Interviewer: How does a nanobody grip a surface where positive charges lie among aromatic and aliphatic side chains? That is the problem posed by bacterial large ribosomal subunit protein bL17.

The target is: MEHHKKFRKFGRTADYRKAFVWNLTRSLLLHGRIKTTATRAKEIRSFAEKMITRAKRDTLANRRLMLEKFDAKTVKKLFSEIAPLYKERPGGYTRILKWGNRKNDAAAVSIIELVK

The starting nanobody, numbered sequentially along its chain, is: QVQLVESGGGSVQAGGSLRLSCAASGKTFSILAMGWFRQAPGKEREGVAALSLADEETYYADSVKGRFTVSLDNAKNTVYLQMNSLKPEDTALYYCAAAGIYIEDYFRPSKYNYWGQGTQVTVSA

In silico complex, binder last:
């Protein structure tokens, strides 16, 4: 009868799942806003806010730590453009919005965005 | 570091059906979107169908809505394009493409990083 209504990322290992979530987190940092599933948006929020908090202290050690996960372009944007916007904010750098009028299931699509 | 191989093309009479396959290998965890494009002789490459792994939604060109369905088999790392009610104007070389970056314009070829070599679909009157 019905096919699955939602698609999952390729791969099955824990390493692949982590890499996929990191790729979406990178996309959020670069674009400021992405559309994804509600479950992934919550996971991305946790990672993104921790990284922004750490990046508010622009040190060589913190830049090196972020370079283990992201390319140089993303790290530069994180420290030079994103983190300074939140210097006076203790947290809450992202928000999650439901996509469409009423979607309240596990396959629900959400928007996660950096707060201006 | 993603390789895409299409299969399933062929010849069929108008009104017929074909199912194209696109097997992905390599660093498939990097893929955020998959798209099907087609190119008829003398025409530009155009988007046909796409699926986003970021939001888990599918997208279709108006010319194929209701006739074509894109789907994903996670176990085989394979994307399918089911083509029903085929018309002669569907005749083209069909390409599978993948994007390793986040995109919102699913039918723009320049947004896709990885491409297969194509599989020919011919629909006779």
């Amino acid at each position: 009868m019905e096919h699955h209504k939602k698609f999952r990322k390729f791969g099955r290992t824990a390493d692949y799942r982590k890499a996929f979530v990191w790729n979406l987190t990178r996309s959020l940092l670069l674009h400021g806003r992405i559309k994804t599933t509600a479950t992934r948006a919550k996971e991305i929020r946790s990672f993104a806010e921790k990284m922004i908090t750490r990046a508010k202290r622009d040190t060589l050690a913190n830049r090196r730590l972020m370079l283990e996960k992201f390319d140089a372009k993303t790290v530069k944007k994180l420290f030079s453009e994103i983190a300074p916007l939140y210097k006076e904010r203790p947290g809450g750098y992202t928000r999650i919005l439901k996509w469409g009028n009423r979607k309240n299931d596990a396959a629900a699509v959400s928007i996660i965005e950096l707060v201006k | 570091q993603v390789q895409l191989v299409e299969s399933g093309g062929g010849s069929v009479q108008a009104g017929g059906s074909l199912r194209l396959s696109c097997a992905a290998s390599g660093k498939t965890f990097s893929i955020l979107a998959m798209g099907w494009f087609r190119q008829a002789p003398g025409k530009e490459r155009e988007g046909v169908a796409a699926l986003s792994l970021a939001d888990e939604e599918t997208y279709y060109a108006d010319s194929v809505k209701g006739r074509f369905t894109v789907s994903l088999d996670n176990a085989k790392n394979t994307v399918y394009l089911q083509m029903n009610s085929l018309k002669p104007e569907d005749t083209a070389l069909y390409y599978c493409a993948a994007a390793g970056i986040y995109i919102e314009d699913y039918f723009r070829p320049s947004k896709y990083n990885y491409w297969g070599q194509g599989t020919q679909v011919t629909v006779s009157a």

Designer: All structures and outcomes here are computed, and none has been tested experimentally. The nanobody's CDR1 loop meets a target helix, CDR2 lies along a strand, and CDR3 reaches both. Each mutant is built on the running best and compared with it.

Interviewer: Assume D55→L/T58→V were introduced in CDR2. Is binding predicted to drop?

Designer: No, it's predicted to stay level, so neither is kept. L55 still rests on target K35, T36 and V109, trading the K35 salt bridge for a backbone hydrogen bond to target R102. V58 gains target F7, while binder E56 leaves target T37. Gains and losses may cancel.

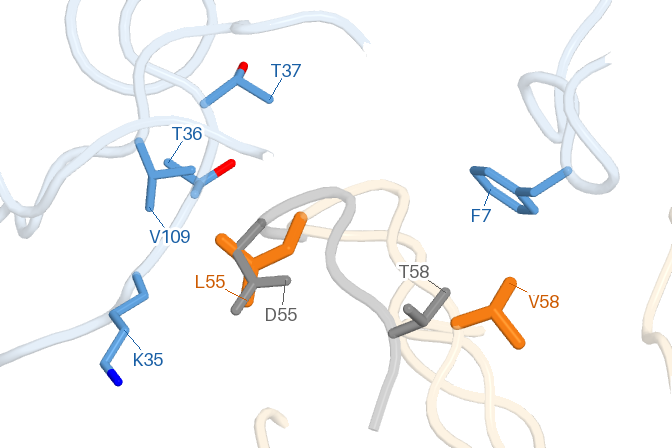
D55→L/T58→V near target F7, K35 and V109, with old side chains gray, new ones orange and target residues blue. Only one of the repeated predictions is pictured each time, with dashes for its possible hydrogen bonds; only those that persist from model to model count as bonds in the text.

Interviewer: Will T28→D/D55→N let the binder engage more strongly?

Designer: No, far less strongly, the prediction says, with no reliable placement. T28, in CDR1, had no lasting contact. Asparagine removes the charge that paired with target K35, but leucine did too, so that alone seems insufficient explanation.

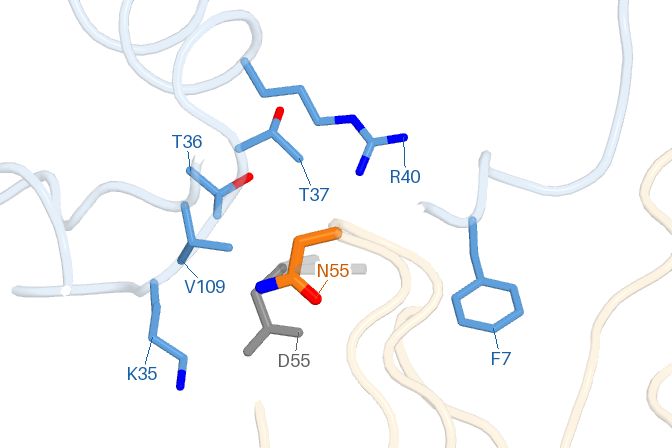
D55→N overlaid on the earlier pose, near target K35, T36 and V109.

Interviewer: Is G100→S, in CDR3, an upgrade?

Designer: No, a predicted sidegrade, so glycine stays. It grazes target N23 and R26, while serine grazes only N23, its hydroxyl finding no steady partner.

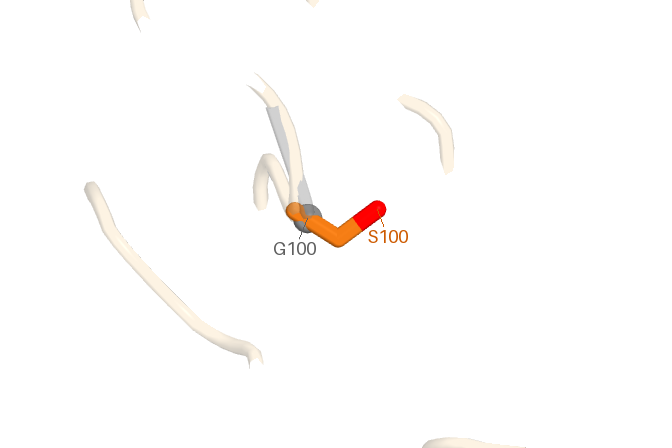
G100→S, with no target residue close enough to be drawn.

Interviewer: What happens to binding if we go with F29→Q/L32→P in CDR1?

Designer: Predicted binding gets much weaker, and the pose becomes uncertain. F29 lay against target Y16 and A19, and L32 against F20, N23 and L24. Both substitutions remove nonpolar bulk from this helical face, and proline may also distort the loop.

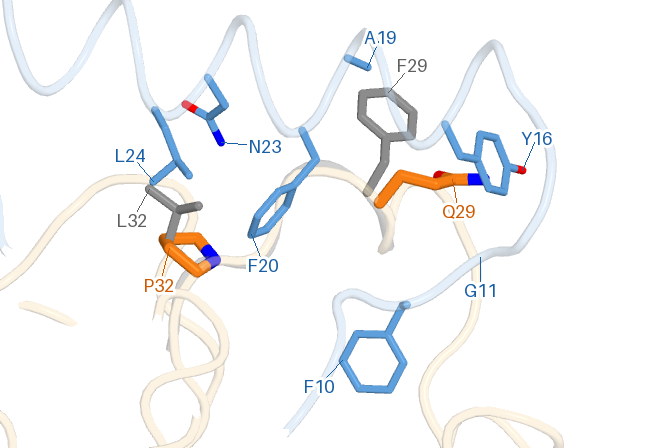
F29→Q/L32→P overlaid on the earlier pose, near target Y16, A19, F20 and L24.

Interviewer: Does binding survive F29→D/D55→R intact?

Designer: No, it's predicted to weaken sharply, leaving no dependable pose. Aspartate replaces the ring against target Y16, and arginine puts positive charge beside target K35. Either could be responsible.

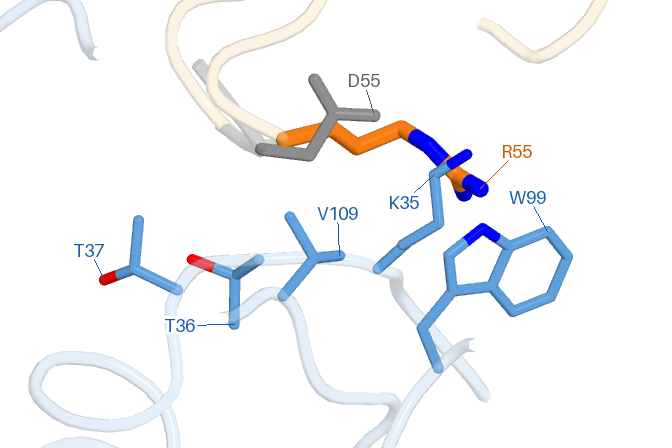
D55→R overlaid on the earlier pose, near target K35, T36 and V109.

Interviewer: Would you expect L32→F/E56→S to help?

Designer: No, it should hinder engagement badly, and no convincing complex emerges. Phenylalanine may crowd target F20 and L24, while serine, in CDR2, cannot replace the salt bridge from E56 to target R40.

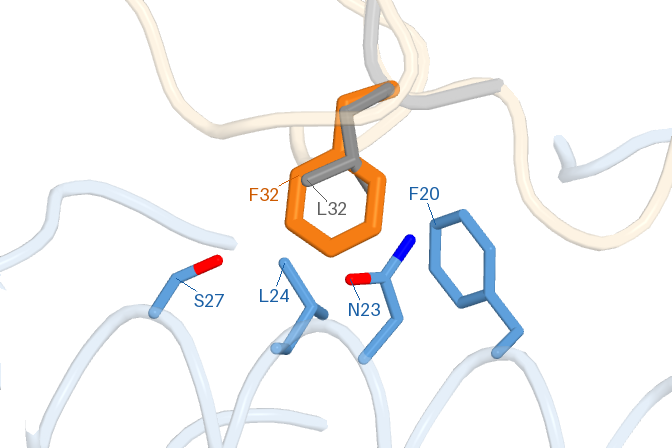
L32→F overlaid on the earlier pose, near target F20, N23 and L24.

Interviewer: Assume D55→A/S110→K were introduced. Is binding predicted to drop?

Designer: No, it's predicted to rise, making this the running best. A55 touches only target K35, whose salt bridge passes to binder E57. Removing one acid may let its neighbour serve instead. Position 110, in CDR3, has no steady contact before or after, but the credit can't be divided.

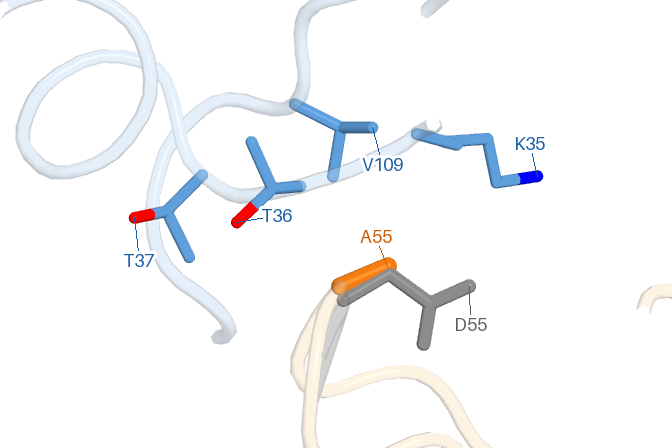
D55→A near target K35, T36, T37 and V109.

Interviewer: Will L32→Y/A55→I let the binder engage more strongly?

Designer: No, less strongly in the prediction, despite new contacts. Y32 hydrogen-bonds to target S27 and the N23 backbone but abandons F20. I55 spreads onto target T36 and V109, and binder E56 gains a salt bridge to target R102. However, binder E57 loses both K35 and V109, and the losses may matter more.

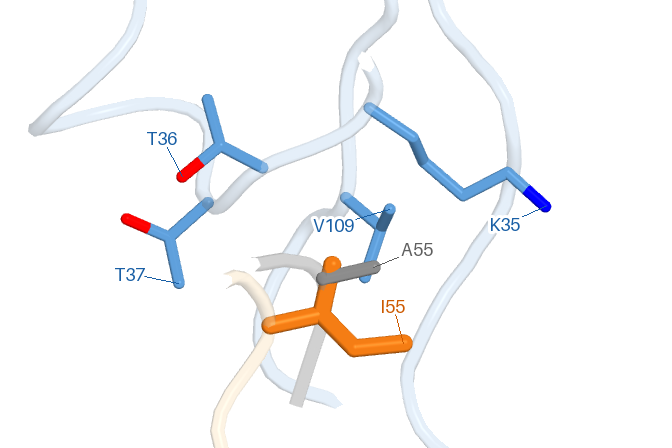
A55→I near target K35, T36 and V109.

Interviewer: Is A54→K/Y102→V an upgrade?

Designer: No, a large predicted downgrade, without a trustworthy pose. A54, in CDR2, made backbone hydrogen bonds with target T36, T37 and R40, where lysine may not fit. Binder Y102, in CDR3, covered target S27, H31 and I34 and hydrogen-bonded to the K35 backbone, a reach valine lacks.

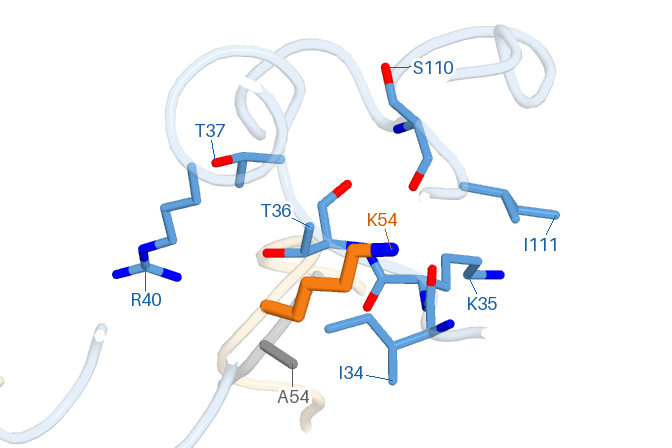
A54→K overlaid on the earlier pose, near target T36, T37 and R40.

Interviewer: What happens to binding with I31→G in CDR1?

Designer: Predicted binding improves, and this becomes the running best. Isoleucine only brushed target F20, and glycine brushes F20 and N23. The gains lie elsewhere: binder S30 settles against target A19 and F20, and the G100 backbone hydrogen-bonds to target N23, although binder F29 gives up its packing. The loop apparently reseats itself.

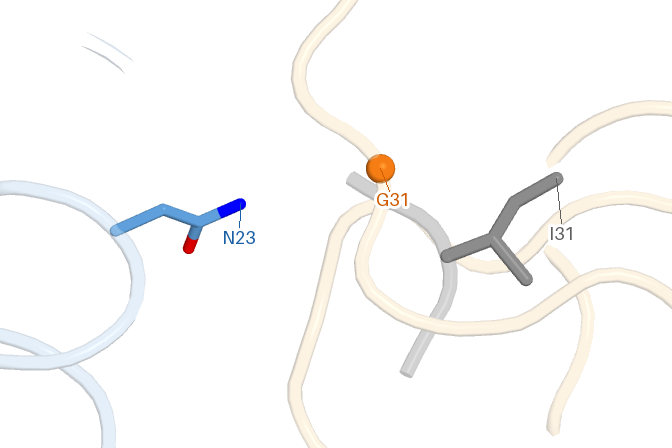
I31→G near target N23.

Interviewer: Does binding survive S52→N/E56→Q intact?

Designer: No, it weakens greatly in the prediction, which cannot settle on a pose. S52, in CDR2, had no steady contact, whereas E56 lay against target F7 and T37 and paired with R40. Glutamine keeps the shape without the charge, which suggests the salt bridge matters, though N52 could contribute.

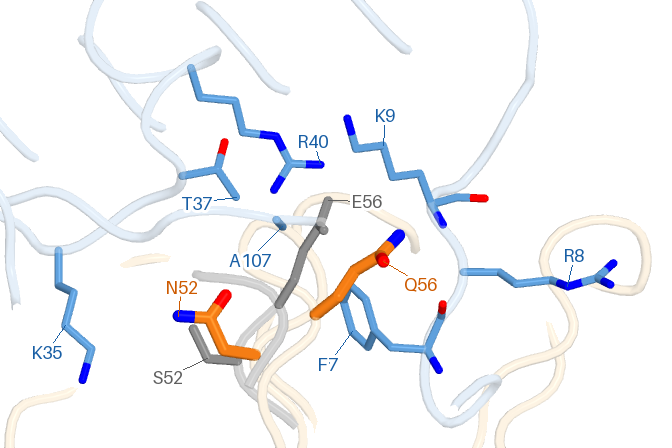
S52→N/E56→Q overlaid on the earlier pose, near target F7, T37 and R40.

Interviewer: Would you expect A54→W to help?

Designer: No, it should hinder engagement severely, with no credible pose, and here one substitution is responsible. Backbone hydrogen bonds to target T36 and T37 require a close approach, which tryptophan's bulk probably prevents.

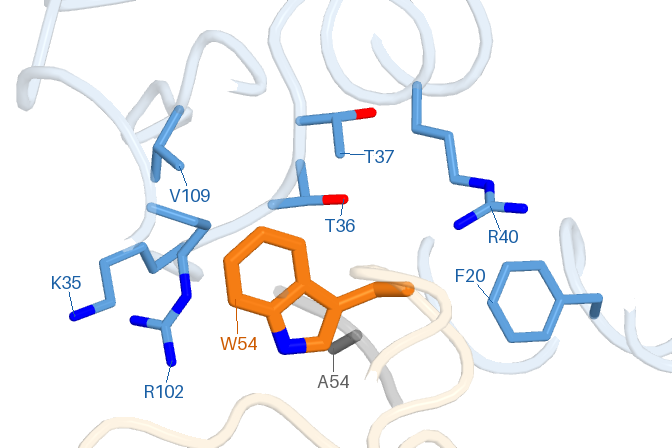
A54→W near target T36, T37 and R40.

Interviewer: Assume E56→D/Y102→R were introduced. Is binding predicted to drop?

Designer: Yes, steeply, and the placement becomes unreliable. Aspartate keeps the charge but may fall short of target R40. Arginine replaces the ring against target H31 and I34, bringing positive charge near R33 and K35.

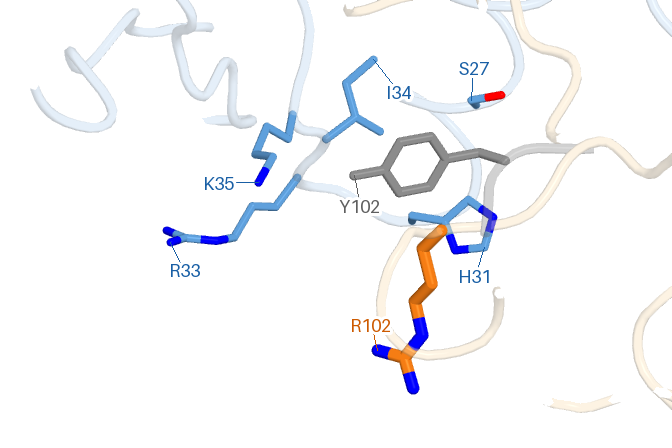
Y102→R overlaid on the earlier pose, near target H31, R33, I34 and K35.

Interviewer: Will F29→V/L32→P let the binder engage more strongly?

Designer: No, far less strongly as modelled, with no secure pose. F29 now only skims target Y16, so suspicion falls on losing L32 from target F20, N23 and L24, though proline is never tried alone.

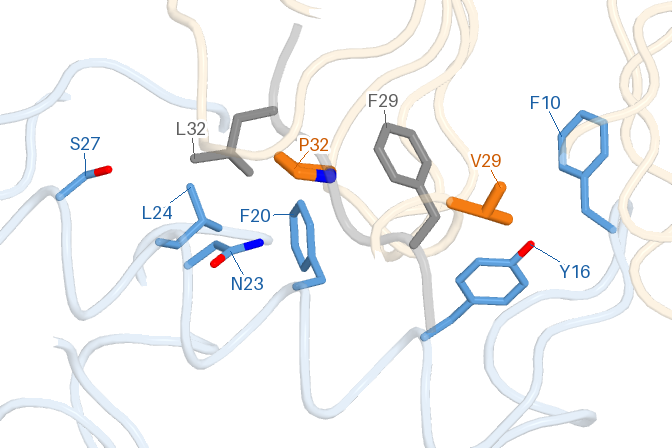
F29→V/L32→P near target Y16, F20 and L24.

Interviewer: Is G31→Y/I101→D an upgrade?

Designer: Yes, a predicted upgrade, and the new running best. In CDR3, I101 merely grazed target R26, whereas D101 forms a salt bridge with it. Y31 only brushes target Y16 and F20, while binder S30 leaves target A19 and adds a hydrogen bond to N23. The charge pair is a plausible cause, but isn't isolated.

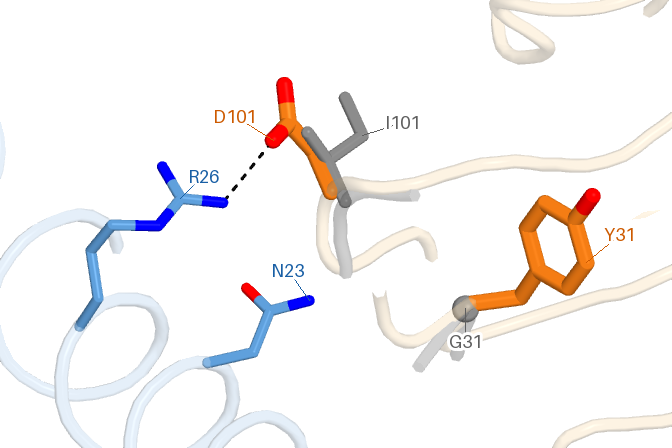
G31→Y/I101→D near target N23 and R26.

Interviewer: What happens to binding if we go with L32→N/L53→Y?

Designer: Predicted binding gets much weaker. Y53, in CDR2, retains leucine's contact with target F20 and backbone bond to R40. But polar N32 hardly reaches target F20, N23 or L24, and binder S30 and G100 each lose a hydrogen bond to N23. L32 may therefore anchor the surrounding contacts.

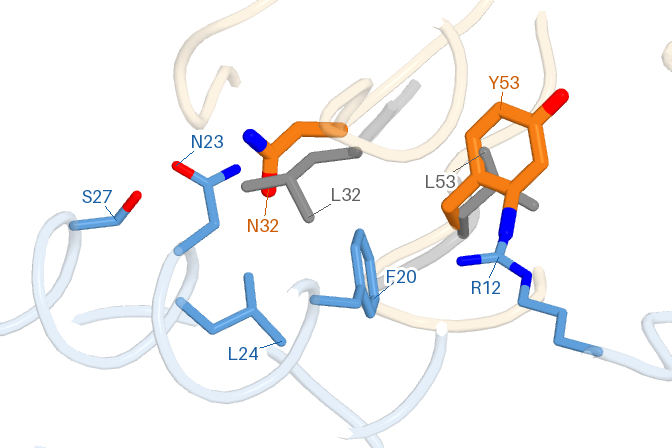
L32→N/L53→Y near target F20, N23 and L24.

Interviewer: Does binding survive A54→D/D101→I intact?

Designer: No, it's predicted to weaken drastically, without a believable pose. Isoleucine forfeits the salt bridge to target R26, but earlier designs managed without it. That points toward aspartate disturbing the backbone pairing with target T36 and T37.

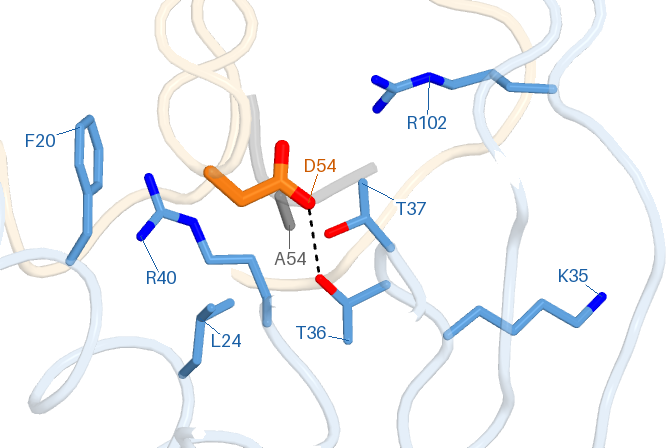
A54→D near target T36, T37 and R40.

Interviewer: Which design is best overall?

Designer: The one carrying I31→Y/D55→A/I101→D/S110→K. It's predicted to bind far better than the start, with a confidently modelled interface.

Its sequence is: QVQLVESGGGSVQAGGSLRLSCAASGKTFSYLAMGWFRQAPGKEREGVAALSLAAEETYYADSVKGRFTVSLDNAKNTVYLQMNSLKPEDTALYYCAAAGDYIEDYFRPKKYNYWGQGTQVTVSA

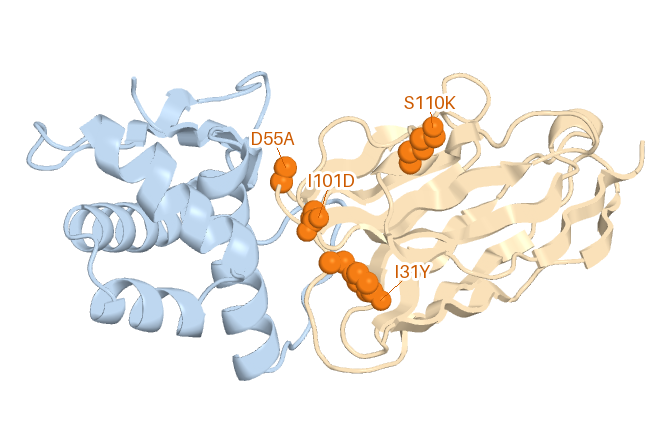
The final complex, with the target pale blue, the binder pale orange and side chains that differ from the start as orange spheres.

Interviewer: So what does this target want from a binder?

Designer: The predictions favor a close fit against its strand, with binder A54 pairing backbones with target T37, and a small A55 beside K35. On the helix, they favor binder L32 against target F20 and L24, L53 against F20, and S30 and G100 hydrogen-bonding to N23. Binder Y102 supplies an aromatic ring against target H31 and I34. Acids are favored where they reach a positive partner: binder E56 to target R40, E57 to K35, and D101 to R26.

They disfavor bulk or charge at binder position 54, and replacing L32, E56 or Y102, though most of that evidence comes from paired substitutions. Extra contacts appear to be a poor bargain when they displace these.